Q: The target is the CCR4-Not complex component Not N-terminal domain-containing protein from Mesangiospermae.

Target sequence: MLDPFRHGSQPKTPGRREIDRVLKKVQEGVEVFDSIWNKVYFTENANQKEKFEADLKKEIEKLQRYRDQIKTWIQSSEIKDKKKLVPLMSSLSWMLARLLNEK

Starting antibody, each chain numbered sequentially: VH: EVQLVQSGAEVKKPGSSVKVSCKASGYTSTARRLHWVRQAPGQGLEWIGYIHRLHGNTKYAQKFQGRVTLTSDKSTSTAYMELSSLRSEDTAVYYCARAQPLQPVLDVWGQGTTVTVSS VL: DIQMTQSPSSLSASVGDRVTITCRASEHIGNYLSWYQQKPGKVPKLLIYNANFLEEGVPSRFSGSGSGTDFTLTISSLQPEDVATYYCQHLGGFTLTFGQGTRLEIK

A model of the two together, with the target as the first chain:
Amino acid sequence: MLDPFRHGSQPKTPGRREIDRVLKKVQEGVEVFDSIWNKVYFTENANQKEKFEADLKKEIEKLQRYRDQIKTWIQSSEIKDKKKLVPLMSSLSWMLARLLNEK
Amino acid sequence: EVQLVQSGAEVKKPGSSVKVSCKASGYTSTARRLHWVRQAPGQGLEWIGYIHRLHGNTKYAQKFQGRVTLTSDKSTSTAYMELSSLRSEDTAVYYCARAQPLQPVLDVWGQGTTVTVSS
Amino acid sequence: DIQMTQSPSSLSASVGDRVTITCRASEHIGNYLSWYQQKPGKVPKLLIYNANFLEEGVPSRFSGSGSGTDFTLTISSLQPEDVATYYCQHLGGFTLTFGQGTRLEIK
């Protein structure tokens, strides 16, 4: 049972379930990122390090896309409850900026 | 829920070594980044080092480089701090604490282990 | 090497007073500054993370502010149970830095 407003004529406002799904994916992605970052930092073999750096770049790009999605949601006037989004956006932004600046 | 439980108090002579354990229980996959911190009587908190429990990578404060070894045993979810060549100024409470990568804070602390170094 | 400098090193205040403790980082750390309370004989407890977010269960009289290099912890109305030493802390990558601590006592 589909409302035409929801599928083609409505602004793309996520429901609570979609927001919770993305929050969970961000947490999972941060754990994957942490594992790869440890490998990059502590690996001395140049060929292995280069491989891990490529893997790290892919994970950073995923996290940047989630950060950008969350930013769009925070800026939307149609999303009322931003309590979980604002702290997460802040933490992701500083994590990504710190890593780019220190590398 | 993650909990960190440390081994009991130790009394040691100068020149000896101490090995303190820190066992993680509960959701141990969230306790992979561990920091060790100590506090001498009447003094502030002092960072000793870091270990990643999954990969075994370590980083030590310069003051402790050469005297401290951090290790972990994945099968028992237990991390260890060994401090050698003990002297009286090593008398302190030693803590292990968890840091998560997204929120870089120490949000879960062990109960502390008192190490007394006396002649 | 980031240095964290707290001030004052100690202070005495009366119940109901507004208390302010400051922390200065030797270089820009964004909002990666947290505050801990350590009551006598207890393990340290996280109060504030990311400079101004209150940890769950922490009374609302506690607040944090600042970014970059200058940070403040405020207790809006001091209570007897707030007798403790307070520490600021930065975690940069893999290294951890604490301030020297501020001992807070009741007059």

A: All structures and binding outcomes here are computed, not measured.

Q: The first mutant combines VH H55R, N57A and P101F. Originally, H55 hydrogen-bonds to target S35 and packs against S35 and K39, N57 touches target F42, and P101 rests on target V30 and D34. What happens?

A: The modelled interface deteriorates, so the starting design remains the reference. No reliable binding arrangement emerges, and no single substitution can be blamed.

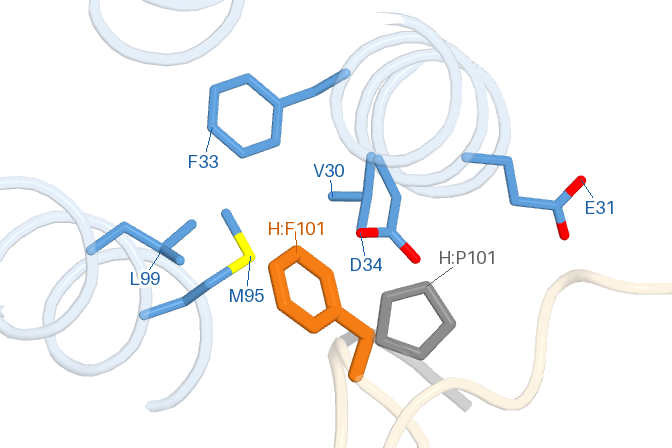
VH P101F near target V30, D34 and M95, with the old side chain gray, the new one orange and target residues blue. Only one of the repeated predictions is pictured each time, with dashes for its possible hydrogen bonds; the text goes by what most predictions agree on, which may be fewer bonds.

Q: What about VH H55T with VL N31H and Y32E? VL N31 hydrogen-bonds to target S90 and W94, while VL Y32 packs against W94 and R98 and bonds to the M95 backbone.

A: The modelled interface improves, and this becomes the reference. VH T55 still touches target S35 and K39, VL H31 keeps the W94 bond, and VH Q100 gains one to Q27. VL E32 forms a salt bridge with target R98, a plausible benefit, though the substitutions share the credit.

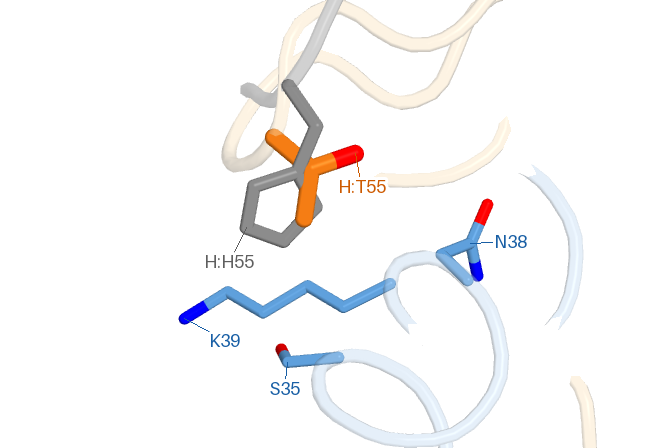
VH H55T beside target S35, N38 and K39.

Q: Next come VH K59N and VL G92E. The lysine lies against target F42; the glycine has no steady contact.

A: Together they make the modelled interface deteriorate. VH N59 loses touch with the target, and VL E92 only grazes target R98. Lysine's long chain probably provides reach that asparagine lacks.

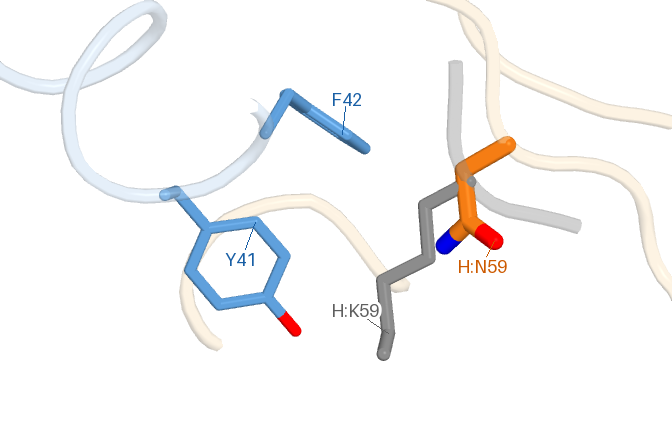
VH K59N with target Y41 and F42.

Q: VH P101 sits against target V30 and D34. How does P101G fare?

A: The modelled interface deteriorates. Glycine just brushes target V30. VH Q103 and P104 gain contacts, but VH T55 and Q100 lose theirs. Proline likely supplies both packing and loop rigidity.

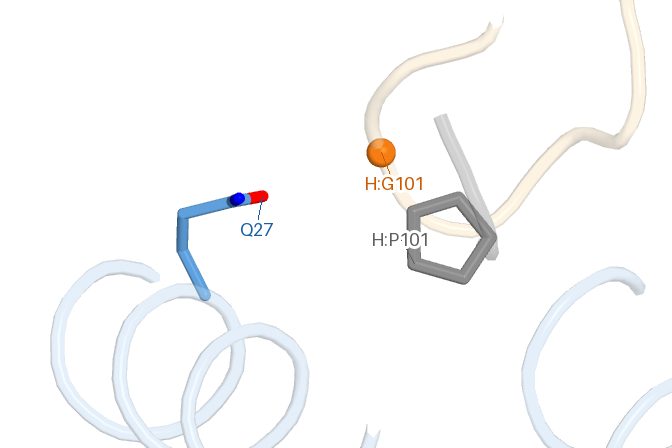
VH P101G and target Q27, with the old binder overlaid on the new pose.

Q: Suppose VH Y50L joins VL F53H and G93M. The tyrosine bonds to target N38 and touches F42, the phenylalanine covers V86, P87 and S90, and the glycine grazes W37 and R98.

A: The result is a deterioration of the modelled interface. VL M93 packs against target W37 and R98, but VH L50 and VL H53 make no lasting contact. Losing two aromatic contacts may outweigh the gain.

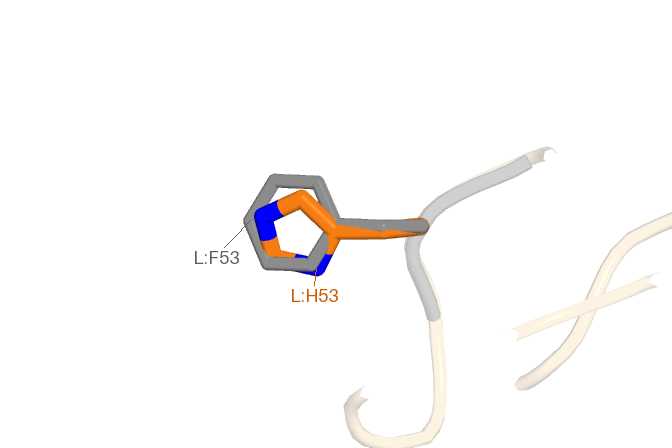
VL F53H, with the old binder overlaid on the new pose and no target residue close enough to draw.

Q: And VH T55R alone, where threonine touches target S35 and K39?

A: Here the modelled interface deteriorates. Arginine packs against target N38 and K39, putting two positive charges close together. Repulsion is a likely cause.

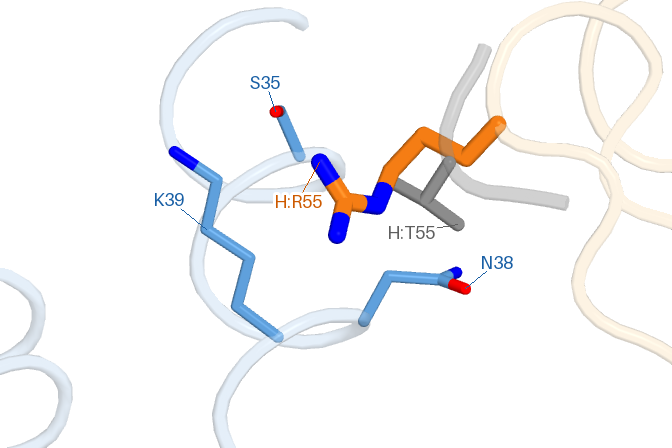
VH T55R beside target S35, N38 and K39.

Q: What of VH A31S with T58P? The alanine has no steady contact, and the threonine skims target F42.

A: The modelled interface improves greatly, giving a new reference. VH S31 lightly touches target E31, VH P58 still skims F42, and some packing on D34 and F42 is lost elsewhere. These contacts do not explain the gain; either substitution might favor a useful loop shape.

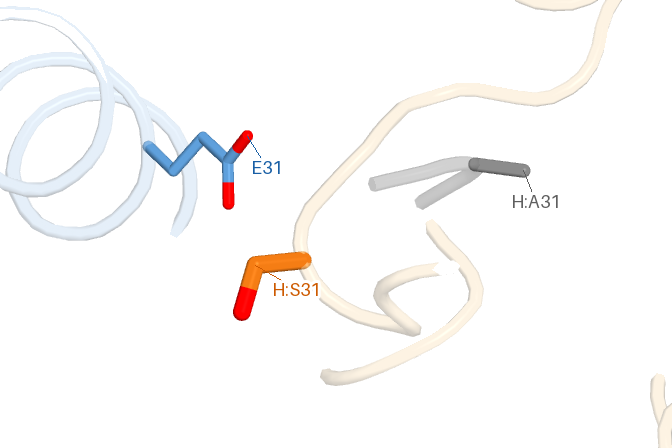
VH A31S near target E31, with the old binder overlaid on the new pose.

Q: VL G93 is at the edge of target W37 and R98. What does G93E do?

A: It causes a large deterioration in the modelled interface. Glutamate packs against both and forms a salt bridge with target R98, but also approaches the negative E102. Repulsion may contribute. Since the earlier methionine mutant also lost ground, this loop may simply prefer glycine.

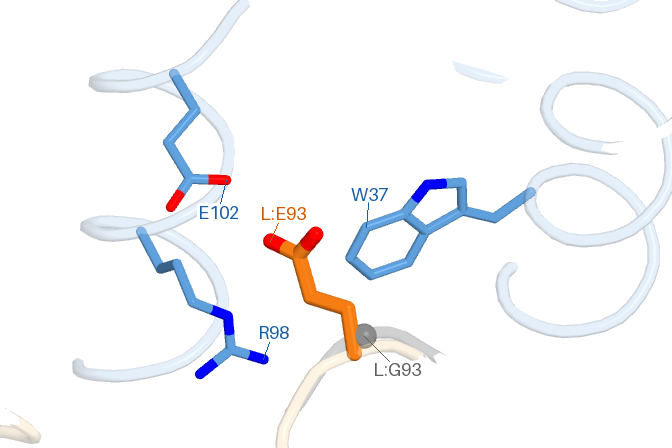
VL G93E among target W37, R98 and E102.

Q: Consider VH H52Q with VL F94L. The histidine packs against target S35 and N38, the phenylalanine against W37, N38 and Y41.

A: With this pair, the modelled interface deteriorates. VH Q52 keeps its packing and adds a bond to target D34. However, VL L94 and VH Y50 both let go of target N38, which new bonds from VH T55 and N57 apparently cannot offset.

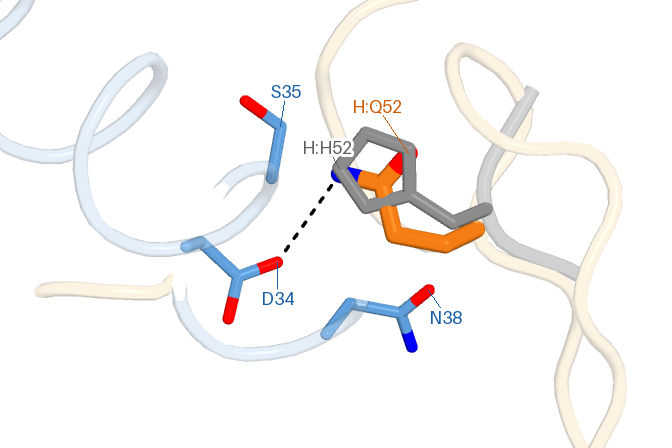
VH H52Q with target D34, S35 and N38.

Q: How about VH R32Y and Y50V? The arginine forms a salt bridge with target E31, and the tyrosine bonds to N38.

A: The modelled interface deteriorates. VH Y32 hydrogen-bonds to target E31 but offers no opposite charge, while VH V50 has no steady contact. Either loss could matter.

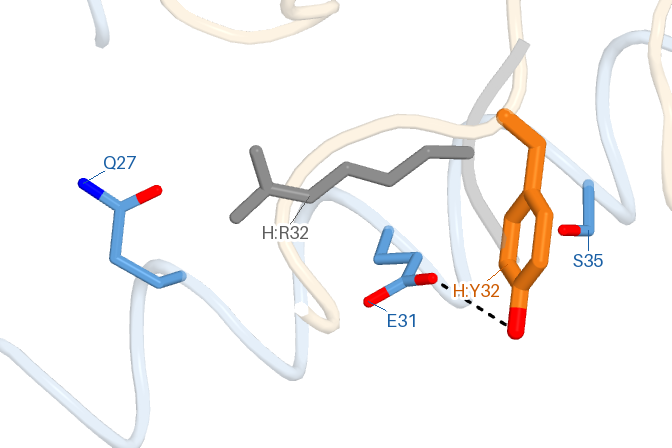
VH R32Y near target Q27, E31 and S35.

Q: VL E32 pairs with target R98, and VL F53 covers V86, P87 and S90. What follows from E32V with F53G?

A: A deterioration of the modelled interface. Valine hardly reaches target R98, and glycine makes no stable contact. Removing both a salt bridge and a largely hydrophobic contact probably accounts for it.

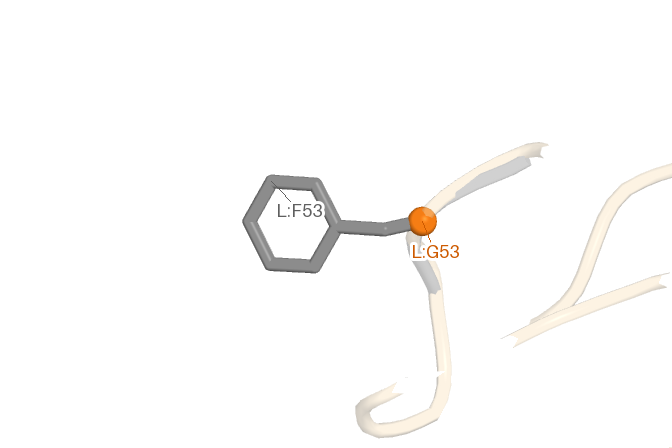
VL F53G, with the old binder overlaid on the new pose and no target residue near enough to show.

Q: VH L54 only brushes target S35. What about L54R?

A: The modelled interface deteriorates sharply. Arginine grazes target E31, V32 and S35 without forming a salt bridge, and VL F94 loses its N38 packing. An unpaired charge may be costly, but the contacts hardly explain so large an effect.

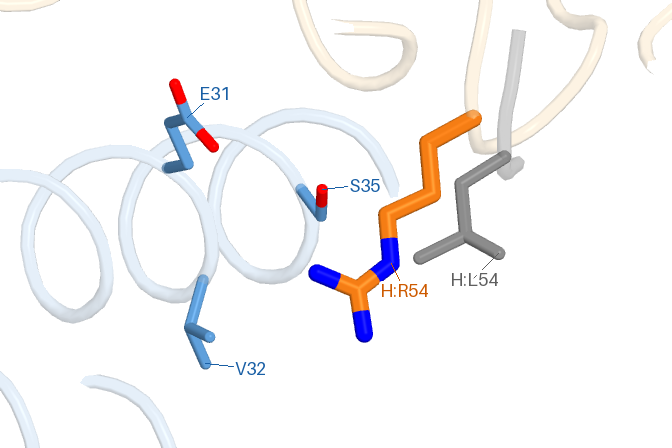
VH L54R beside target E31, V32 and S35.

Q: Now take VH S29F with R33K. The serine lightly touches target E31, and the arginine forms a salt bridge with D34.

A: The modelled interface deteriorates severely, leaving no dependable placement for the antibody. Phenylalanine may crowd the loop, or lysine may not reproduce arginine's bonding geometry; the pair cannot be separated.

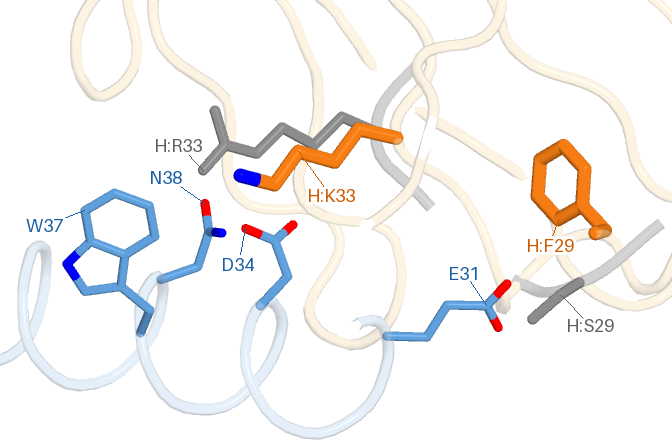
VH R33K and S29F with target E31, D34, W37 and N38, the mutant overlaid on the earlier design's pose.

Q: What if VL G30L accompanies E32S? The glycine has no steady contact, and the glutamate pairs with target R98.

A: Again the modelled interface deteriorates. Leucine gains packing on target W94, but serine scarcely meets R98. As with valine at VL position 32, the missing salt bridge is a suspect, though neither was tried alone.

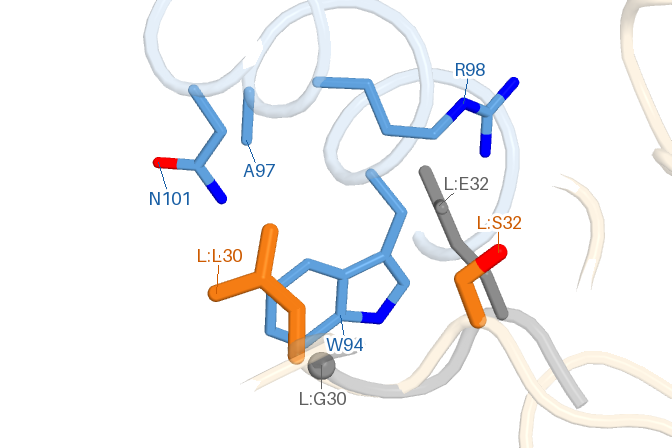
VL G30L and E32S near target W94, A97, R98 and N101.

Q: VL F94 lies against target W37, N38 and Y41. How does F94V compare?

A: The modelled interface deteriorates greatly. Valine retains target W37 and Y41 but misses N38, as leucine did. This aromatic patch seems to need a broad ring to fill it.

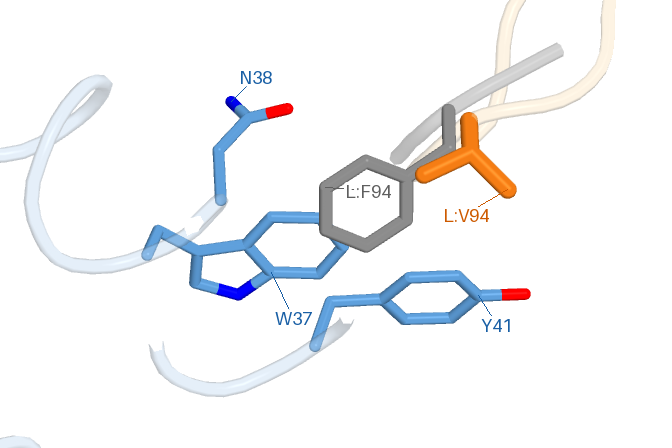
VL F94V with target W37, N38 and Y41.

Q: And VH Q100N? In the current reference, the glutamine has no steady target contact.

A: The modelled interface improves, and the substitution is kept. Asparagine hydrogen-bonds to target Q27, perhaps because its shorter chain holds the amide in place more steadily.

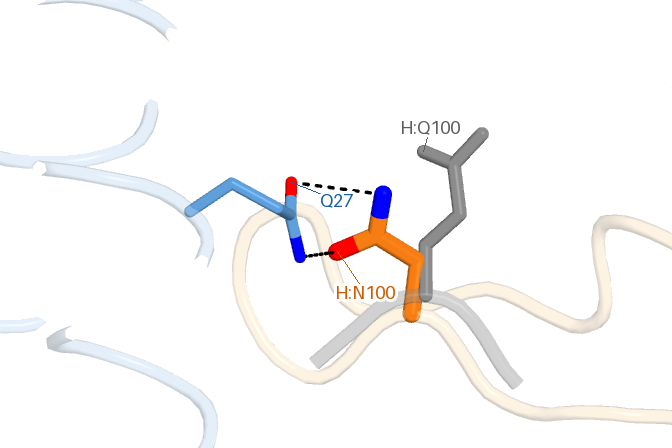
VH Q100N beside target Q27.

Q: Which design is best overall?

A: That last mutant, whose modelled interface is confidently predicted and greatly improved over the start. It carries VH A31S, H55T, T58P and Q100N, plus VL N31H and Y32E.

Final sequence: VH: EVQLVQSGAEVKKPGSSVKVSCKASGYTSTSRRLHWVRQAPGQGLEWIGYIHRLTGNPKYAQKFQGRVTLTSDKSTSTAYMELSSLRSEDTAVYYCARANPLQPVLDVWGQGTTVTVSS VL: DIQMTQSPSSLSASVGDRVTITCRASEHIGHELSWYQQKPGKVPKLLIYNANFLEEGVPSRFSGSGSGTDFTLTISSLQPEDVATYYCQHLGGFTLTFGQGTRLEIK

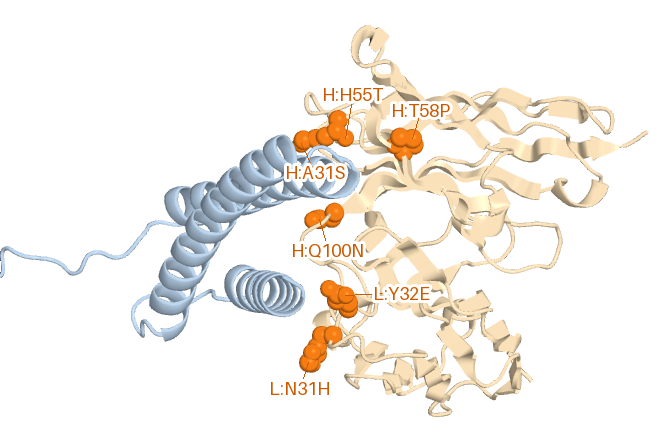
The whole final complex, target pale blue and binder pale orange, with side chains that differ from the start as orange spheres.

Q: What does this target want from a binder?

A: The predictions favor opposite charges at specific sites on its helices: VH R32 and R33 against target E31 and D34, and VL E32 against target R98. They favor hydrophobic packing from VH P101 and L102 around target V30, VL F53 on target P87, and VL F94 on target W37 and Y41. Hydrogen bonds come from VH Y50 to target N38, VH K59 to Y41, VH N100 to Q27 and VL N50 to S91. Small, neutral VH T55 suits the spot beside target K39, and VH S31 and P58 are favored as a pair.

Single substitutions argue against arginine at VH 54 or 55, glutamate at VL 93, and shrinking VH P101 or VL F94. An added contact, even a salt bridge, does not guarantee better predicted binding.